# Tuning a nanobody against a sugar phosphotransferase EIIA protein

The target is EIIA 2 of the phosphoenolpyruvate-dependent sugar phosphotransferase system from Lactobacillaceae, possibly just one domain of it: MTTIDYKNMIQKDCIFLNLKVADRHELFEQVGEKLKRIGYVKDTYVDALNEREAEFPTGLMTKYLPISLPHVDSVNVNRAFIAVVKNDKPIHMLQMGSNEDMQCEYFFFLGITDSSHQVILLQKFMQLLRDKSFVDRLICINNVDDMFEFMQEKFN

The starting binder is a nanobody, numbered sequentially along its chain: QVQLVESGGGLVQAGGSLRLSCAASGSDSPFNAMGWYRQAPGKQREVVATSNIRRITDYADSVKGRFTISRDNDKNTVDLQMNNLKPEDTADYYCRAAKLGEGFQALRYWGQGTQVTVSS

The site centers on the target's helical Glu51, Ala54 and Glu55 and the loop residue Phe56 just beyond them. The binder's CDR3 meets this patch and reaches a helix bearing Gln118, Val119 and Leu122, while CDR1 touches Glu55 and Phe56. CDR2 spans the target's Arg24, His25, Ala54, Leu94 and Asn99.

All structures and binding outcomes here are computer predictions, not measurements. Each variant is built on and compared with the reference, the best design so far, which changes only when a variant beats it.

Variant 1. Carrying Gln105 to Pro in CDR3, the binder is predicted to attach less firmly. Gln105 has no lasting contact with the target, yet the variant cannot be placed reliably. Proline restricts the backbone and may disturb the neighboring binder residue Phe104, which does touch the target.

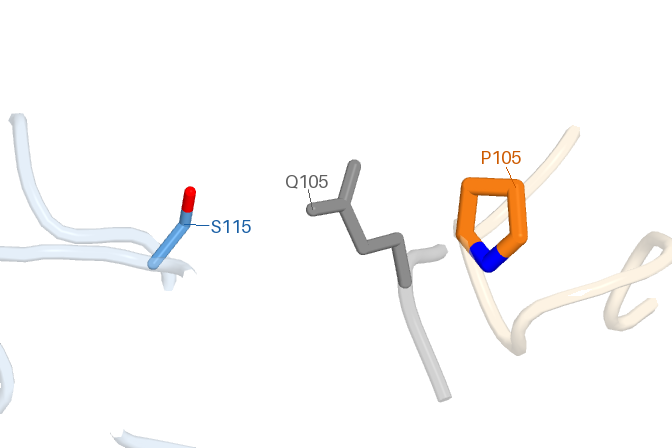
Gln105 to Pro near the target's Ser115, with the old side chain gray, the new one orange and target residues blue. Only one of the repeated predictions is pictured each time, with dashes for its possible hydrogen bonds; a bond that most other predictions lack is treated as absent in the text.

Variant 2. The verdict on Asn32 to Tyr in CDR1 is sharply reduced predicted binding. Asn32 rests against the target's Phe56, and with tyrosine there is no dependable model of the complex. Two aromatic rings can pair well, but this spot probably lacks room for a second.

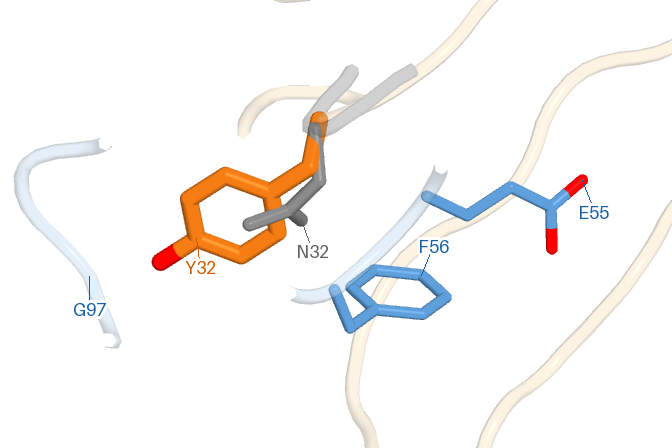
Asn32 to Tyr, with the target's Glu55, Phe56 and Gly97.

Variant 3. My guess from the modelling is that Asp58 to Glu in CDR2 strengthens binding. Glutamate keeps the salt bridge to the target's Arg24 but drops aspartate's contacts with His25 and Ala54. The binder's Tyr37, Thr50 and Asn52 also lose some packing. The longer acid may meet Arg24 more comfortably, though the contacts alone don't explain the gain. This becomes the reference.

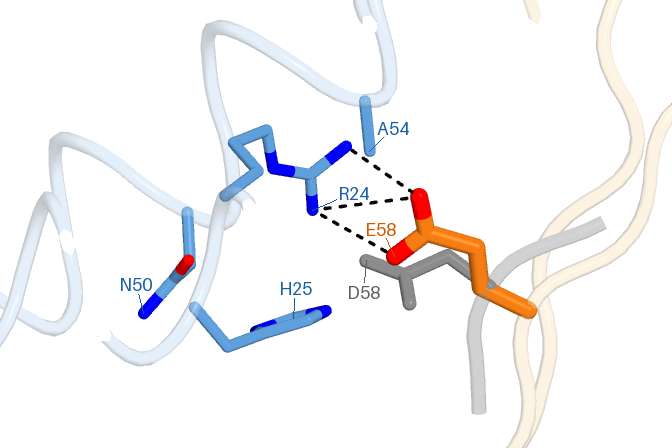
Asp58 to Glu, with the target's Arg24, His25, Asn50 and Ala54.

Variant 4. With Arg54 to Glu in CDR2, the binder is expected to hold on far less firmly. Arginine hydrogen-bonds to the backbone of the target's Asn99 and lies against Asn99 and Glu100. The variant's position is uncertain, but glutamate cannot donate that bond and would likely be repelled by the target's Glu100 and Asp101.

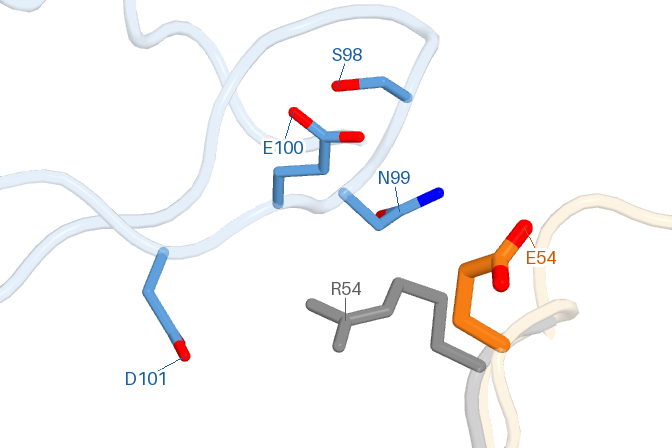
Arg54 to Glu, with the target's Ser98, Asn99, Glu100 and Asp101.

Variant 5. For Glu58 to Asp together with Leu100 to Ile in CDR3, the computed verdict is much reduced binding, with no trustworthy placement. The first mutation undoes the earlier gain opposite the target's Arg24. The second moves a branch closer to the backbone, which could spoil leucine's fit against the target's Phe56. Their shares of the loss are unknown.

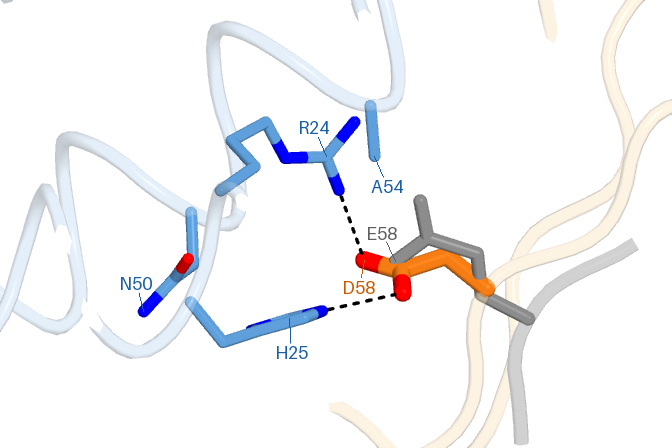
Glu58 to Asp, with the target's Arg24, His25, Asn50 and Ala54.

Variant 6. I expect that Ala98 to Leu in CDR3 greatly weakens binding. Alanine's lone methyl group sits against the target's Glu55 and Phe56, and the leucine version finds no convincing fit. The likely problem is too much bulk in a tight space.

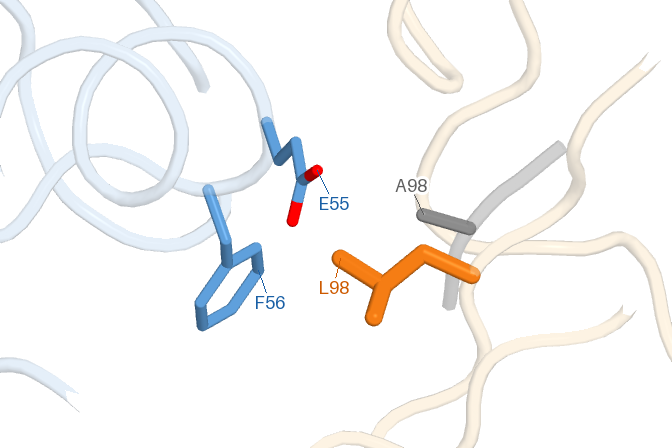
Ala98 to Leu, with the target's Glu55 and Phe56.

Variant 7. Carrying Lys99 to Pro in CDR3, the binder is predicted to attach much less firmly. Lysine only grazes the target's Phe56, yet the complex becomes uncertain. Proline may bend the backbone between the binder's Ala98 and Leu100, both of which lean on that ring.

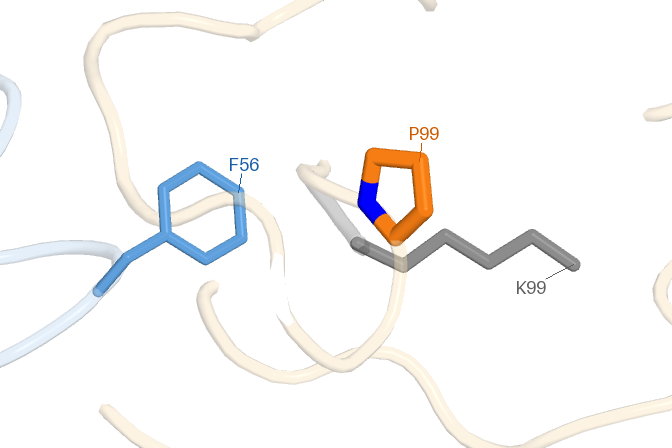
Lys99 to Pro laid onto the earlier design's pose, with the target's Phe56.

Variant 8. The verdict on Glu58 to Trp is a large drop in predicted binding. A bulky, neutral ring cannot replace the salt bridge to the target's Arg24, and no reliable arrangement emerges. Lost charge and crowding could both contribute.

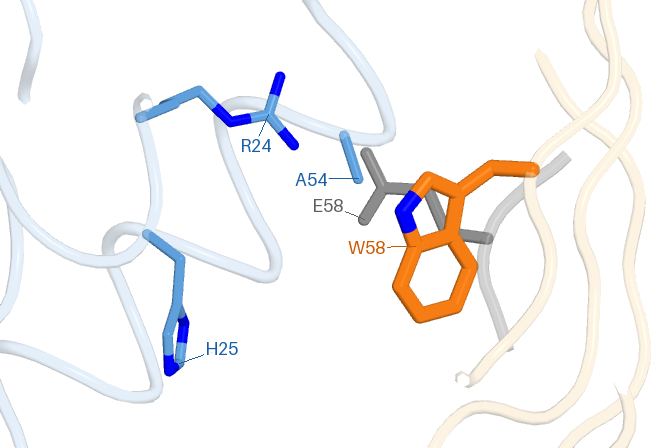
Glu58 to Trp, with the target's Arg24, His25 and Ala54.

Variant 9. My guess, going by the prediction, is that Ala98 to Glu weakens binding severely. Where alanine nestles against the target's Glu55 and Phe56, glutamate gives no credible complex. An acid beside Glu55 is probably unwelcome, but neutral leucine fares badly too, so size may be explanation enough.

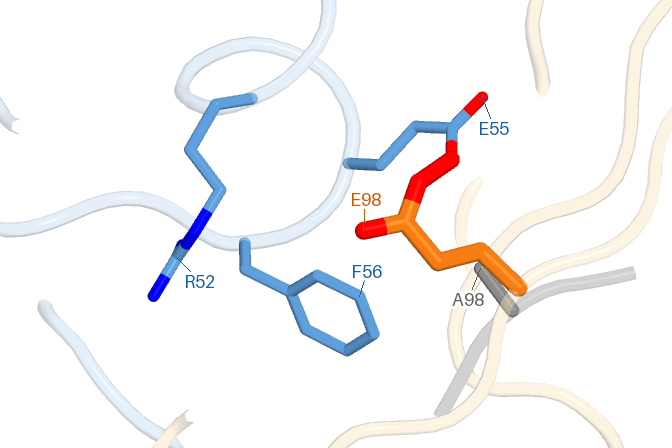
Ala98 to Glu, with the target's Arg52, Glu55 and Phe56.

Variant 10. With Phe31 to Leu in CDR1 and Glu58 to Asp, the modelled binder attaches far less firmly and cannot be positioned with confidence. Phe31 makes no consistent target contact, though it might support its loop. The acid facing the target's Arg24 is shortened at the same time, so neither mutation can be singled out.

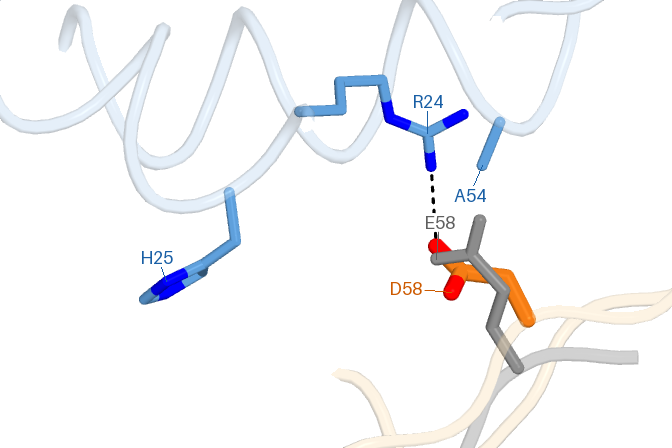
Glu58 to Asp, with the target's Arg24, His25 and Ala54.

Variant 11. On Ile56 to Met in CDR2 plus Arg108 to Asp in CDR3, the verdict is greatly reduced predicted binding, and the docking is uncertain. Ile56 touches the target's Leu94, while Arg108 forms salt bridges with its Glu55 and Asp73. Turning that attraction into repulsion is the likelier cause, but the methionine is not tested alone.

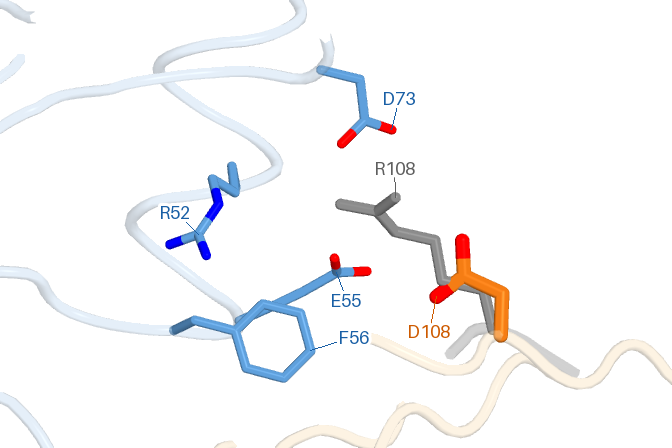
Arg108 to Asp laid onto the earlier design's pose, with the target's Arg52, Glu55, Phe56 and Asp73.

Variant 12. I expect that Glu58 to Ser weakens binding. Short, neutral serine loses the salt bridge to the target's Arg24 and makes no stable contact in its place. The binder's Ile56 also comes away from the target's Leu94, suggesting that the bridge helps seat CDR2.

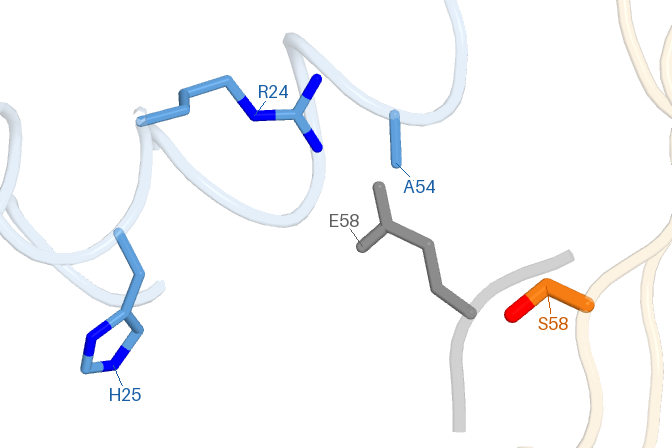
Glu58 to Ser, with the target's Arg24, His25 and Ala54.

Variant 13. Carrying Ala98 to His, the binder is predicted to grip far less firmly. Alanine's fit against the target's Glu55 and Phe56 again gives way to an unreliable model. Hydrophobic, acidic and aromatic replacements all lose heavily here, which points to their shared extra size.

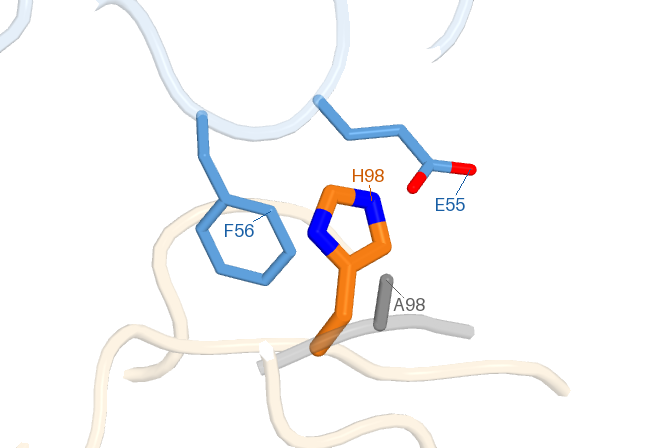
Ala98 to His, with the target's Glu55 and Phe56.

Variant 14. The verdict on Asn32 to Asp with Leu100 to Met is improved predicted binding. Both positions touch the target's Phe56 before and after. Aspartate keeps asparagine's compact shape, and flexible methionine may settle well against the ring. The unchanged contacts don't reveal which mutation helps, and both pass into the new reference.

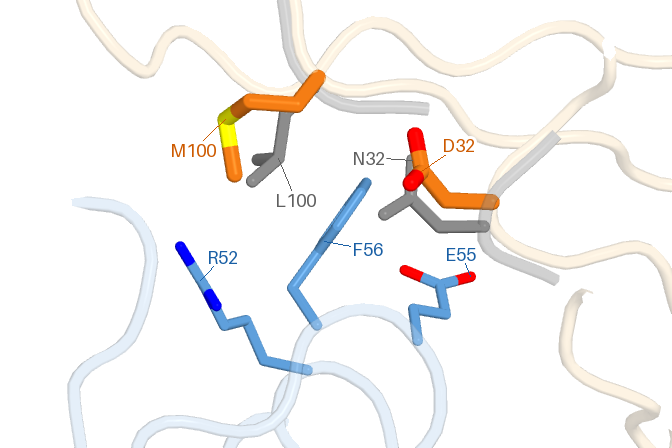
Asn32 to Asp and Leu100 to Met, with the target's Arg52, Glu55 and Phe56.

Variant 15. My guess from the model is that Phe104 to Trp in CDR3 leaves binding about unchanged. Both residues make a backbone hydrogen bond to the target's Gln118 and touch Val119, and tryptophan also reaches Leu122 and Met126. This hydrophobic patch seems to accept a larger ring without rewarding it, so the reference keeps Phe104.

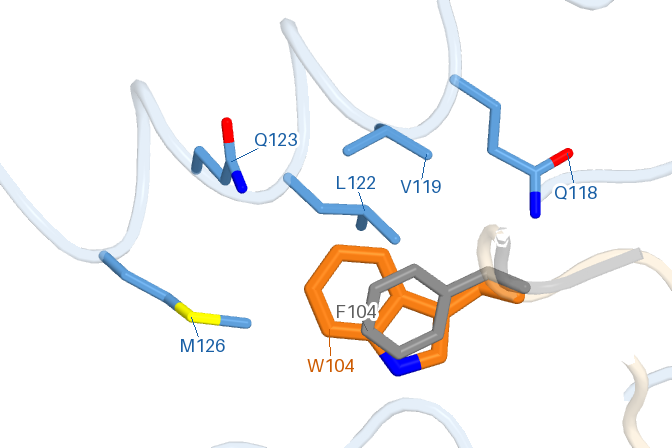
Phe104 to Trp, with the target's Gln118, Val119, Leu122, Gln123 and Met126.

Variant 16. With Asn52 to Gln and Ile53 to Phe in CDR2, the binder is expected to attach much less firmly. Position 52 trades its hydrogen bond to the target's Asn99 for one to the backbone of Ala54, and touches Ala54 and Pro57. Position 53, which only brushed Asn99, now bonds to it through its own backbone. The binder's Arg55 gains a salt bridge to the target's Asp101, and Phe104 a backbone bond to the target's Arg52. However, the binder's Arg54 and Ile56 lose their packing against Asn99 and Leu94. The two mutations together seem to shift the loop into a poorer fit despite the new bonds.

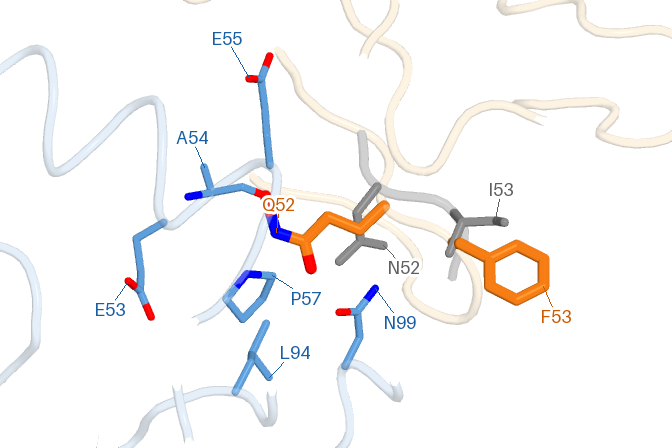
Asn52 to Gln and Ile53 to Phe, with the target's Glu53, Ala54, Glu55, Pro57, Leu94 and Asn99.

Variant 17. The computed verdict on Ile53 to Lys is improved binding. Where isoleucine scarcely reaches the target's Asn99, lysine lies along Ser98 and Asn99 and hydrogen-bonds to the backbone of Gly97. The binder's Thr50 also regains contact with the target's Ala54. A long side chain with a donor at its tip appears to suit this polar turn, and it joins the reference.

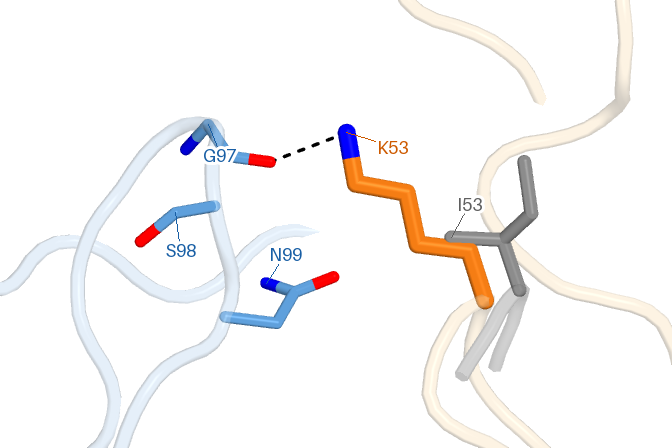
Ile53 to Lys, with the target's Gly97, Ser98 and Asn99.

The best design overall is variant 17, which carries Asn32 to Asp, Ile53 to Lys, Asp58 to Glu and Leu100 to Met. It is predicted to bind far better than the start, with a confidently modelled interface: QVQLVESGGGLVQAGGSLRLSCAASGSDSPFDAMGWYRQAPGKQREVVATSNKRRITEYADSVKGRFTISRDNDKNTVDLQMNNLKPEDTADYYCRAAKMGEGFQALRYWGQGTQVTVSS

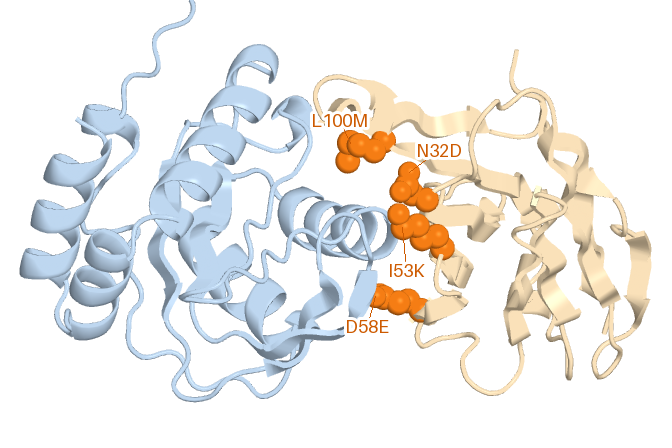
The final complex, with the target pale blue, the binder pale orange and side chains that differ from the start as orange spheres.

So what does this target want? Around its Phe56, the predictions favor a close fit from the binder's Ala98 and Ala106, with compact Asp32 and flexible Met100 favored as a pair. The target's acidic Glu51, Glu55 and Asp73 are met by the binder's Arg96 and Arg108, with framework Tyr37 adding a hydrogen bond to Glu51. Either Phe or Trp at binder position 104 suits the helix around the target's Val119.

In CDR2, the predictions favor long, basic donors at 53 and 54 facing the target's Gly97 to Glu100, and glutamate at 58 opposite its Arg24. Hydrophobic Ile56 stays against the target's Leu94. They disfavor bulk at binder positions 32 and 98, proline at 99 or 105, losing the acid at 58, and acids at 54 and probably 108. Extra contacts alone do not guarantee better predicted binding.